The target is the Clp R domain of the chaperone ClpB from Chlamydia caviae: MDKISDAVSEALEKAFELAQSAKNPYVSENHFLKCLLENTESLFYLIIKDIHNNPKLLTSAVDEALSLEPSVIEGSAMPKPSPGLQSLLLDAKQEAKDLGDEYLSGDHVLLAFWKSNKEPFASWKKTVKISLDDLKKLIINIRRG

The starting binder is a 63-residue minibinder: MAEEEGKTEEEAERELAELLKNMTKEDFVDYLIEQIFSPDPGDWIRRFIRRLRRRFRRRRRRR

Here is the predicted structure of the unmutated complex.
């Protein structure tokens, strides 16, 4: 069942590795966001860069949030998806459905983050001078071109 | 069945945790995909466990 783009799939895999390496008990939406931002050729990153002249502000805020995630000294199971990651992906699936798309990709993930109003994304979003409607128009234009 | 559900609820969580101990990053993504895109959300855990068991069998055969 391959209903997600390669870039999203890779970011989820890297988010698992990041949480595992940091000994975090959960793979959170912030682990995922970090890995999306690290792929500077991905659709997600390219949209972020297009709407904000300093994408490193978001990366720095995400790194700070990740440093506050709990760590376990002796591992039990591998990290599990957090409720926040699960709910984000369900929201992104709904965004894909609303746009008539078969595949969940970086633009749907970005819309889900935008609407979630969760930190650190919410504070970074206040530094962006576009509306949700502007973002949706940008996403539609990218698809045509 | 009720006895299985009472014991199984806690036991099922332990069994899932044991399967997750040996998960690869690919298994993690498959877990999320099954959870999010399942056409029958009431059965997704059972299908996911079945898929994991298939992957472990394939790894043994490839040796």
């Amino acid at each position: 069942m391959d209903k997600i783009s390669d870039a999203v799939s890779e970011a989820l895999e890297k988010a698992f590795e990041l949480a595992q390496s940091a000994k975090n008990p959960y793979v959170s939406e912030n682990h995922f966001l970090k890995c999306l931002l690290e792929n500077t050729e991905s659709l997600f990153y390219l949209i972020i860069k297009d709407i904000h002249n300093n994408p490193k502000l978001l990366t720095s805020a995400v790194d700070e949030a990740l440093s506050l995630e709990p760590s376990v000294i002796e591992g039990s199971a591998m990290p599990k998806p957090s409720p926040g990651l699960q709910s984000l992906l369900l929201d992104a699936k709904q965004e894909a459905k609303d746009l008539g798309d078969e595949y969940l990709s970086g633009d749907h993930v970005l819309l889900a983050f935008w609407k979630s109003n969760k930190e650190p994304f919410a504070s970074w979003k206040k530094t962006v001078k576009i509306s949700l409607d502007d973002l949706k128009k940008l996403i539609i234009n990218i698809r045509r071109g | 069945m009720a006895e299985e559900e009472g014991k199984t609820e806690e036991e099922a969580e332990r069994e899932l945790a044991e399967l997750l101990k040996n998960m690869t990053k690919e298994d993690f993504v498959d877990y999320l995909i099954e959870q999010i895109f399942s056409p029958d959300p009431g059965d997704w855990i059972r299908r996911f466990i079945r898929r994991l068991r298939r992957r472990f069998r394939r790894r043994r055969r490839r040796r």

The binder's second helix lies across a site built from target helices, carrying Leu12, Glu13, Phe16, Glu17, Gln86, Leu89 and Lys93, and loops, carrying Ile4, Pro81 and Leu104. Each step mutates the parent, the best design so far, and is compared with it. All structures and effects on binding are computed, and none has been tested experimentally.

## Step 1

The binder takes Lys21 to Phe, Lys25 to Asn, Phe28 to Leu and Ile33 to Phe. On the target, Lys21 touches Ser76, Lys25 pairs with Glu17, Phe28 covers Phe16, Val27 and Pro81, and Ile33 meets Met1 and Ile4. Predicted binding is weaker, so the parent stays. No reliable pose emerges, and no single mutation can be blamed.

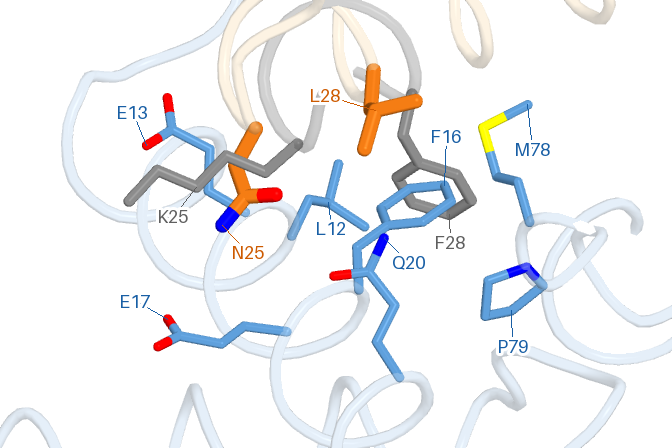
Phe28 to Leu and Lys25 to Asn near target Phe16 and Glu17, with old side chains gray, new ones orange and target residues blue. Throughout, dashed lines are the polar contacts of just the one model drawn; only those that persist from model to model count as bonds in the text.

## Step 2

The mutations are Val29 to Lys, Ile33 to Met and Phe37 to Ile. Val29 rests on target Leu12 and Glu13, Ile33 on Met1 and Ile4, and Phe37 on Lys3, Ile4, Lys93 and Leu104. Computed binding drops sharply, and the set is discarded. The pose is uncertain, but a charge beside target Leu12 and a lost ring are both plausible costs.

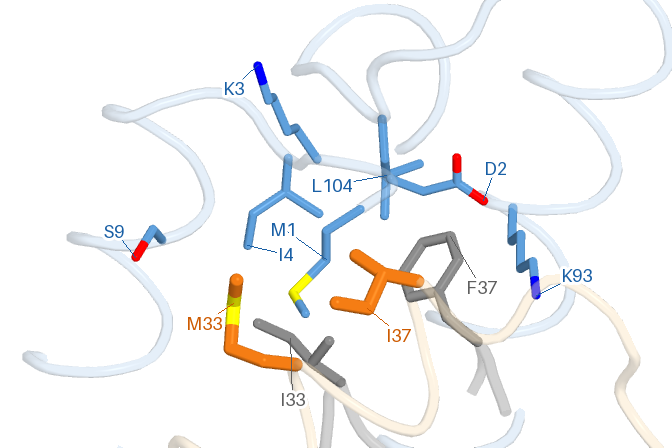
Phe37 to Ile and Ile33 to Met near target Met1, Ile4 and Leu104.

## Step 3

Phe28 to Leu is paired with Arg51 to Glu. Phe28 spans target Phe16, Val27 and Pro81, while third-helix Arg51 grazes Met1. Predicted binding holds about level, and the parent remains. Leu28 keeps only Phe16, but the binder shifts, bringing its Leu16 and Leu20 onto target Met78 and its Tyr31 onto target Phe16. These contacts may compensate for the smaller side chain.

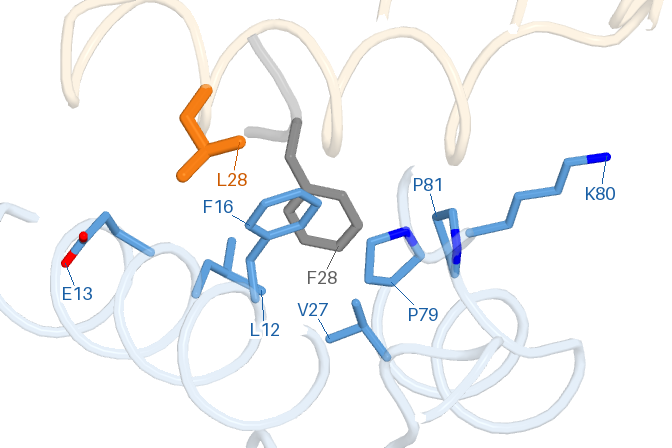
Phe28 to Leu near target Phe16, Val27 and Pro81.

## Step 4

Next come Leu20 to Ile and Leu32 to His. First-helix Leu20 only brushes target Met78, whereas Leu32 sits among target Leu12, Pro81 and Leu89. Predicted binding is much weaker, and neither is kept. There is no dependable pose, though polar histidine seems a poor match for those nonpolar neighbors.

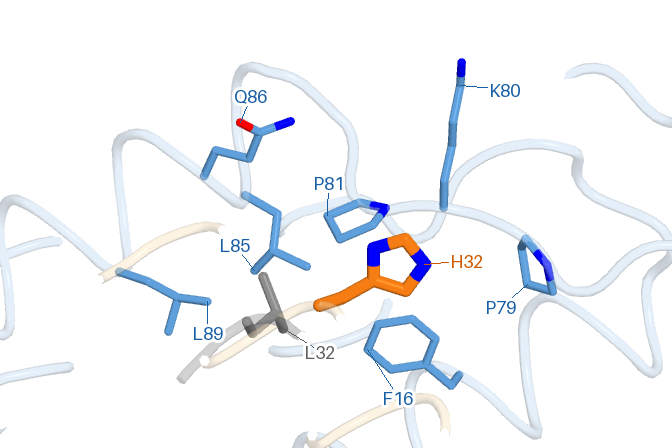
Leu32 to His near target Pro81, Leu85 and Leu89.

## Step 5

This step makes Phe28 to Asp, at target Phe16, Val27 and Pro81, and Ile33 to Val, at target Met1 and Ile4. Computed binding goes down steeply, leaving the parent in place. The model cannot settle on a pose. Aspartate is costly to pull out of water and probably suits Phe28's hydrophobic surroundings badly.

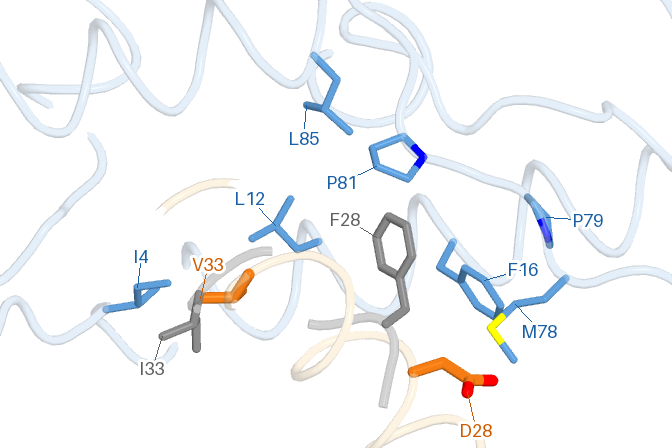
Phe28 to Asp and Ile33 to Val, with target Ile4, Phe16 and Pro81.

## Step 6

The mutations are Leu20 to Gln, Ile33 to Gln, Gln35 to Leu and Ile45 to Met. Leu20 skims target Met78, Ile33 touches Met1 and Ile4, Gln35 hydrogen-bonds to Gln86, and Ile45 has no steady partner. Predicted binding is stronger, and this becomes the parent. Gln20 lightly touches target Met78 and Lys80, Gln33 retains Ile4, and Leu35 lies against Gln86 without the hydrogen bond. That bond appears dispensable, but the contacts do not explain the gain.

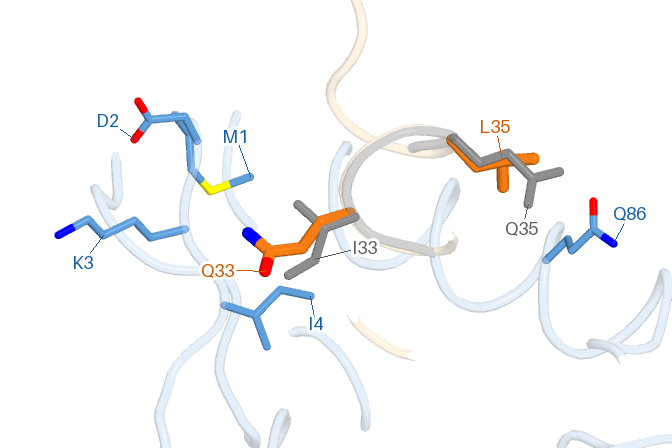
Ile33 to Gln and Gln35 to Leu near target Ile4 and Gln86.

## Step 7

Here the binder takes Lys25 to Pro, Leu35 to Glu, Ile36 to Val and Arg61 to Ala. On the target, Lys25 forms a salt bridge with Glu17, Leu35 touches Gln86, and Ile36 meets Leu89 and makes a backbone hydrogen bond to Lys93. Arg61 has no lasting contact. Computed binding barely moves, so the parent stands. Pro25 still covers target Glu13, Phe16 and Glu17, Glu35 hydrogen-bonds to Gln86, and Val36 adds packing against Leu90 and Lys93. The salt bridge is either minor or offset by these gains.

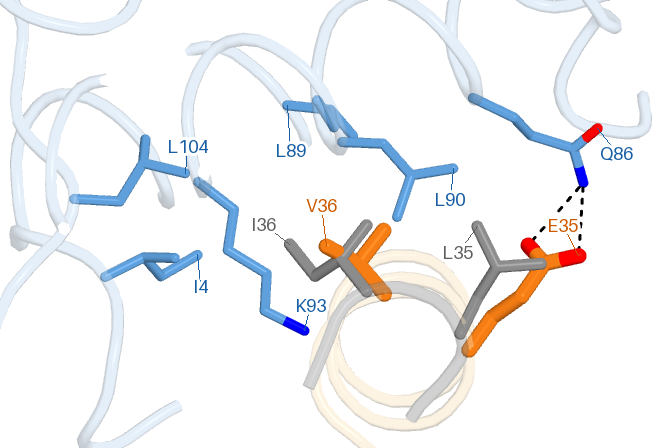
Ile36 to Val and Leu35 to Glu near target Gln86, Leu89 and Lys93.

## Step 8

Lys21 to Arg and Glu26 to Ser accompany Leu32 to Lys and Ile36 to Pro. On the target, Lys21 grazes Ala77 and Met78, Glu26 lies near like-charged Glu13, Leu32 contacts Leu12, Pro81 and Leu89, and Ile36 holds Leu89 and Lys93. Predicted binding is far weaker, and all are dropped. No trustworthy pose results. Lysine could bury a charge, and proline could distort the contacting helix.

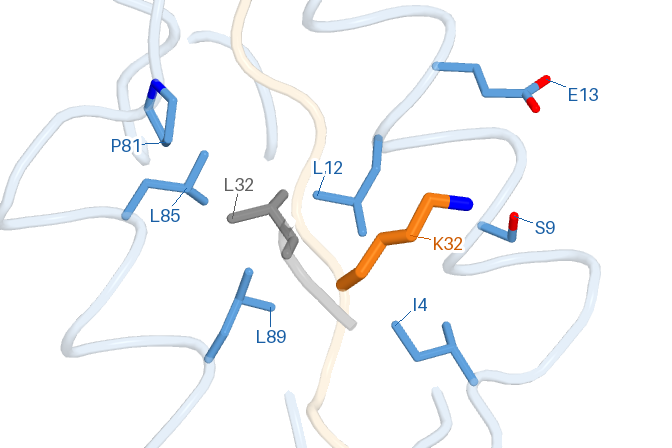
Leu32 to Lys, laid onto the parent's pose, near target Leu12, Pro81 and Leu89.

## Step 9

The mutations are Thr24 to Phe, Tyr31 to Met and Ile36 to Trp. Loop residue Thr24 brushes target Phe16, Tyr31 leans on Pro81, and Ile36 meets Leu89 and Lys93. Computed binding falls a long way, and the parent is retained. Placement is uncertain; tryptophan may be too bulky where isoleucine and valine fit.

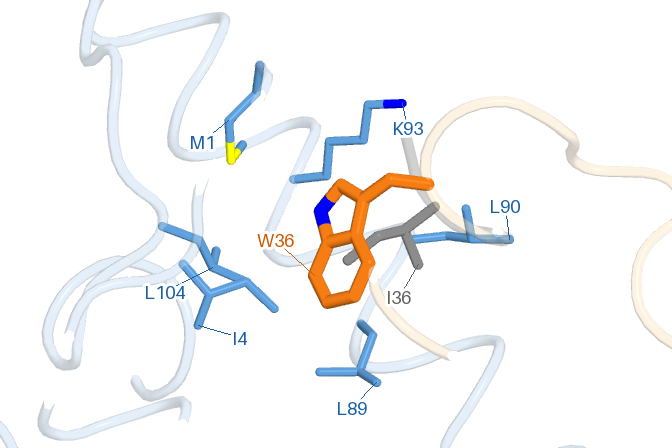
Ile36 to Trp near target Leu89, Leu90 and Lys93.

## Step 10

Lys25 to Trp, Leu32 to Val and Ile36 to Trp all lie on the second helix. Lys25 pairs with target Glu17, Leu32 reaches Leu12, Pro81 and Leu89, and Ile36 shares Leu89. The variant is set aside, with much weaker predicted binding and no clear pose. Crowding at 36 is again a suspect, and valine may be too short at 32.

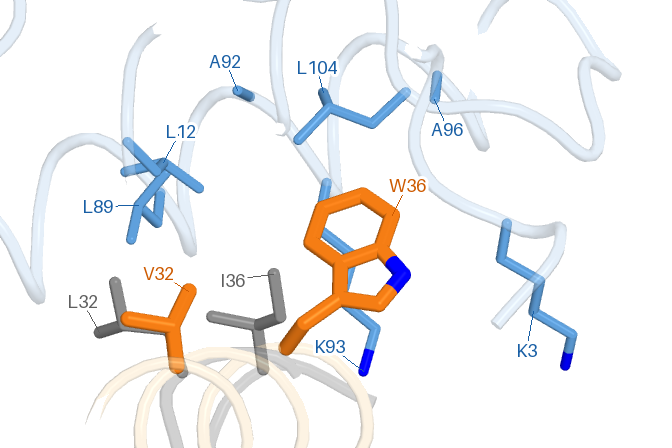
Ile36 to Trp and Leu32 to Val near target Leu12, Leu89 and Lys93.

## Step 11

This step combines Glu26 to Asp, Leu35 to Glu and Phe37 to His. Glu26 neighbors target Glu13, Leu35 touches Gln86, and Phe37 lies against Asp2, Lys3, Ile4, Lys93 and Leu104. Computed binding goes down heavily, so none carries forward. The pose is unresolved. Since Glu35 was tolerated in step 7, the smaller, more polar ring at 37 is a likelier cause.

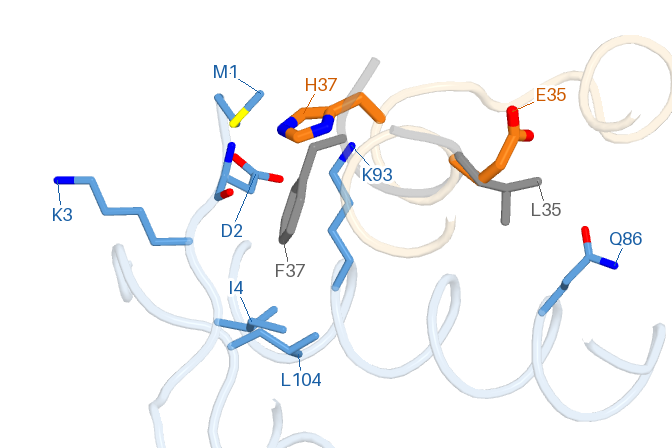
Phe37 to His and Leu35 to Glu near target Ile4, Gln86 and Leu104.

## Step 12

The binder takes Ala12 to Leu in its first helix, Ile36 to Val, and Pro39 to Gly in a loop. Only Ile36 has steady target partners, Leu89 and Lys93. Computed binding goes up, giving a new parent. Val36 keeps both partners, while binder Gln20 settles on target Lys80, Lys21 makes a backbone hydrogen bond with target Met78, and Phe28 gains target Leu12. Val36 brought no net gain in step 7, so the other mutations may help indirectly, by adjusting how the binder sits.

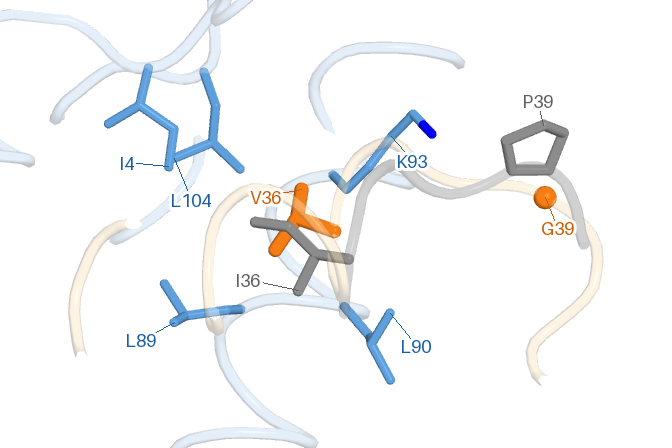
Ile36 to Val and Pro39 to Gly, with target Leu89, Leu90 and Lys93.

## Step 13

The mutations are Gln20 to Tyr, Phe28 to Lys, Trp44 to Asp and Arg61 to Ala. Gln20 touches target Lys80, and Phe28 nestles among Leu12, Phe16, Val27, Pro81 and Leu85. The other two lack steady contacts. Predicted binding is far weaker, and the parent stays. In a shifted pose, Tyr20 meets target Met78, Lys28 forms a salt bridge with target Glu13, and the backbone bond to Met78 disappears. An ion pair probably cannot replace the ring's packing, though Asp44 might also disturb the fold.

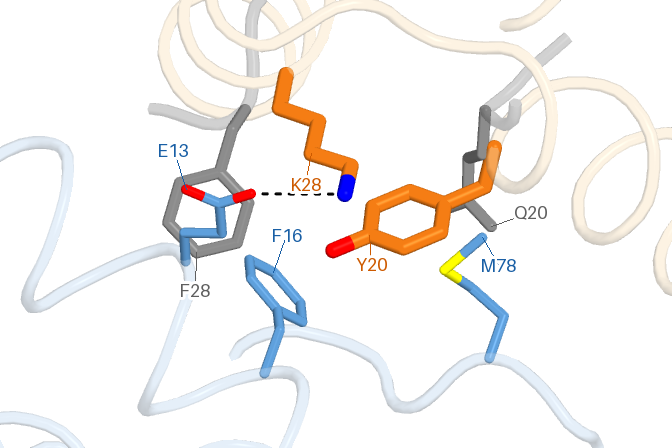
Phe28 to Lys and Gln20 to Tyr near target Glu13, Phe16 and Met78, with the parent laid onto the new pose.

## Step 14

The binder's own Glu13 to Lys, in the first helix, joins Ser38 to Gly, in a loop. Neither original residue steadily touches the target. Predicted binding is stronger, and both pass into the parent. The new residues also lack steady contacts, so the cause is unclear; altered charge or loop flexibility might contribute.

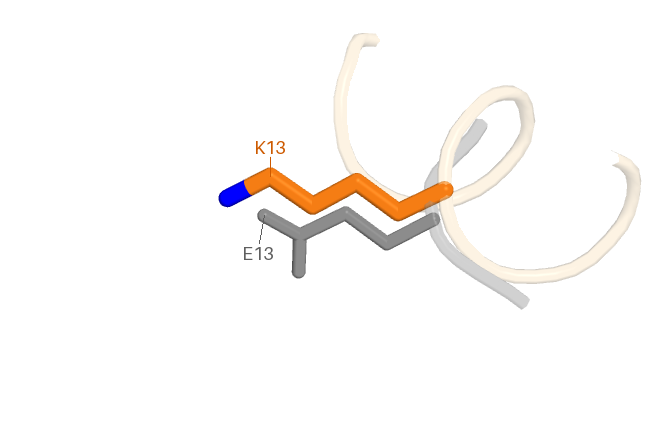
Binder Glu13 to Lys, with no target residue close enough to draw.

## Step 15

Thr24 to Val comes with Phe28 to Ala. Thr24 grazes target Phe16, and Phe28 contacts Leu12, Phe16, Val27 and Pro81. Computed binding drops steeply, and both are rejected. Val24 brushes target Met78, Ala28 retains only Phe16, and binder Tyr31 loses a hydrogen bond to target Gln86. A methyl group likely leaves the hydrophobic patch underfilled.

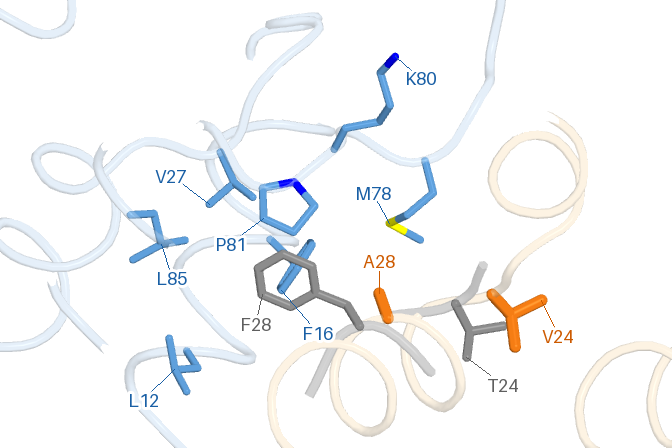
Phe28 to Ala and Thr24 to Val near target Phe16, Val27 and Pro81.

## Step 16

Ala17 to Glu and Phe56 to Ile alter binder residues in the first and third helices, neither with a steady target partner. Predicted binding is essentially unchanged, so the parent remains. Binder Glu17 just reaches target Lys80, and small gains and losses elsewhere seem to cancel.

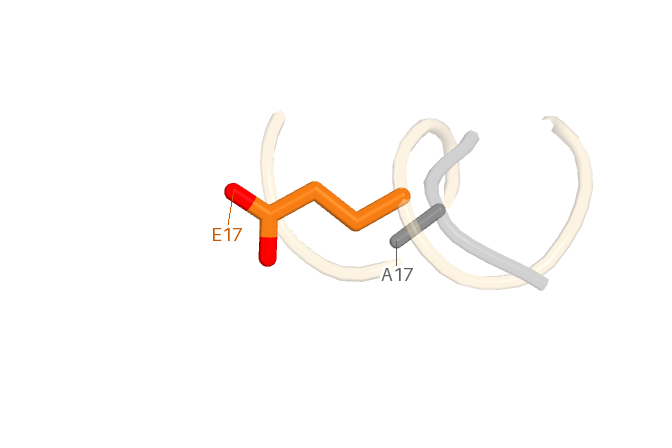
Binder Ala17 to Glu, with no target residue close enough to draw.

## Step 17

The mutations are Gln20 to Thr, Lys25 to Ala, Phe28 to Leu and Phe37 to Ile. On the target, Gln20 touches Lys80, Lys25 pairs with Glu17, Phe28 covers the patch around Phe16, and Phe37 meets Lys3, Ile4 and Leu104. Computed binding goes down greatly, and the parent is kept. No convincing pose forms. Leu28 was tolerated in step 3, but losing both rings and the salt bridge may be too much.

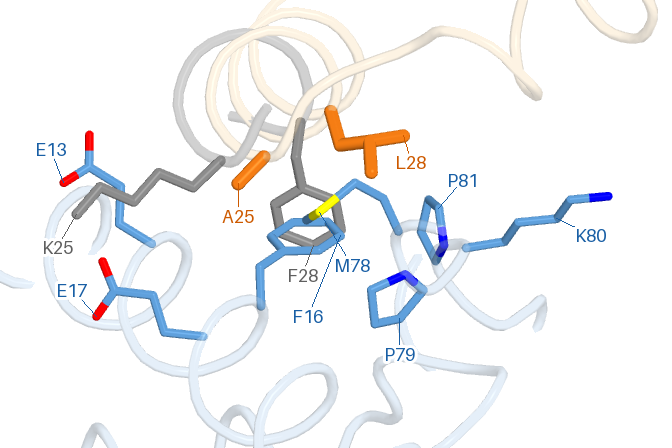
Phe28 to Leu and Lys25 to Ala near target Phe16, Glu17 and Pro81.

## What the target wants

The best design carries the mutations of steps 6, 12 and 14: MAEEEGKTEEELKRELAELQKNMTKEDFVDYLQELVFGGDPGDWMRRFIRRLRRRFRRRRRRR

Its predicted binding is far stronger than the starting binder's, and its interface is modeled with confidence.

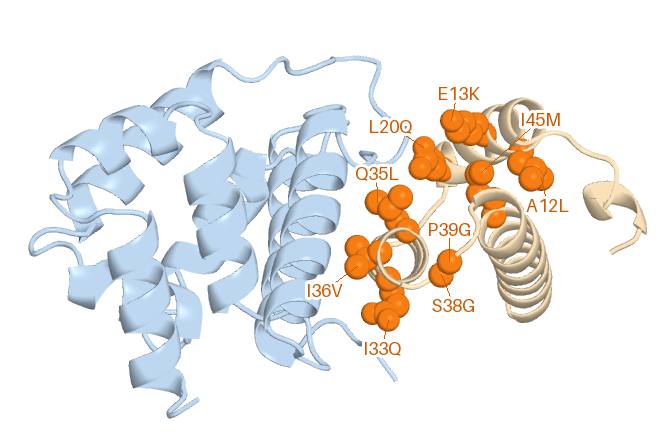
The final complex, target pale blue and binder pale orange, with side chains that differ from the start as orange spheres.

The predictions favor a hydrophobic face on the binder's second helix, although grouped mutations make each position's role an inference. Position 28 suits a large nonpolar side chain, preferably Phe, against target Leu12, Phe16, Val27 and Pro81. Position 32 suits Leu between target Leu12 and Leu89, position 36 a compact Val or Ile against Leu89 and Lys93, and position 37 Phe against Ile4 and Leu104. Binder Val29 and Tyr31 flank this core, while positions 25, 33 and 35 appear more tolerant.

The predictions disfavor charged or tiny residues at 28, polar or shorter ones at 32, Trp or Pro at 36, and His or Ile at 37. They also favor exploring beyond the contact face, since every gain includes mutations with no steady target contact.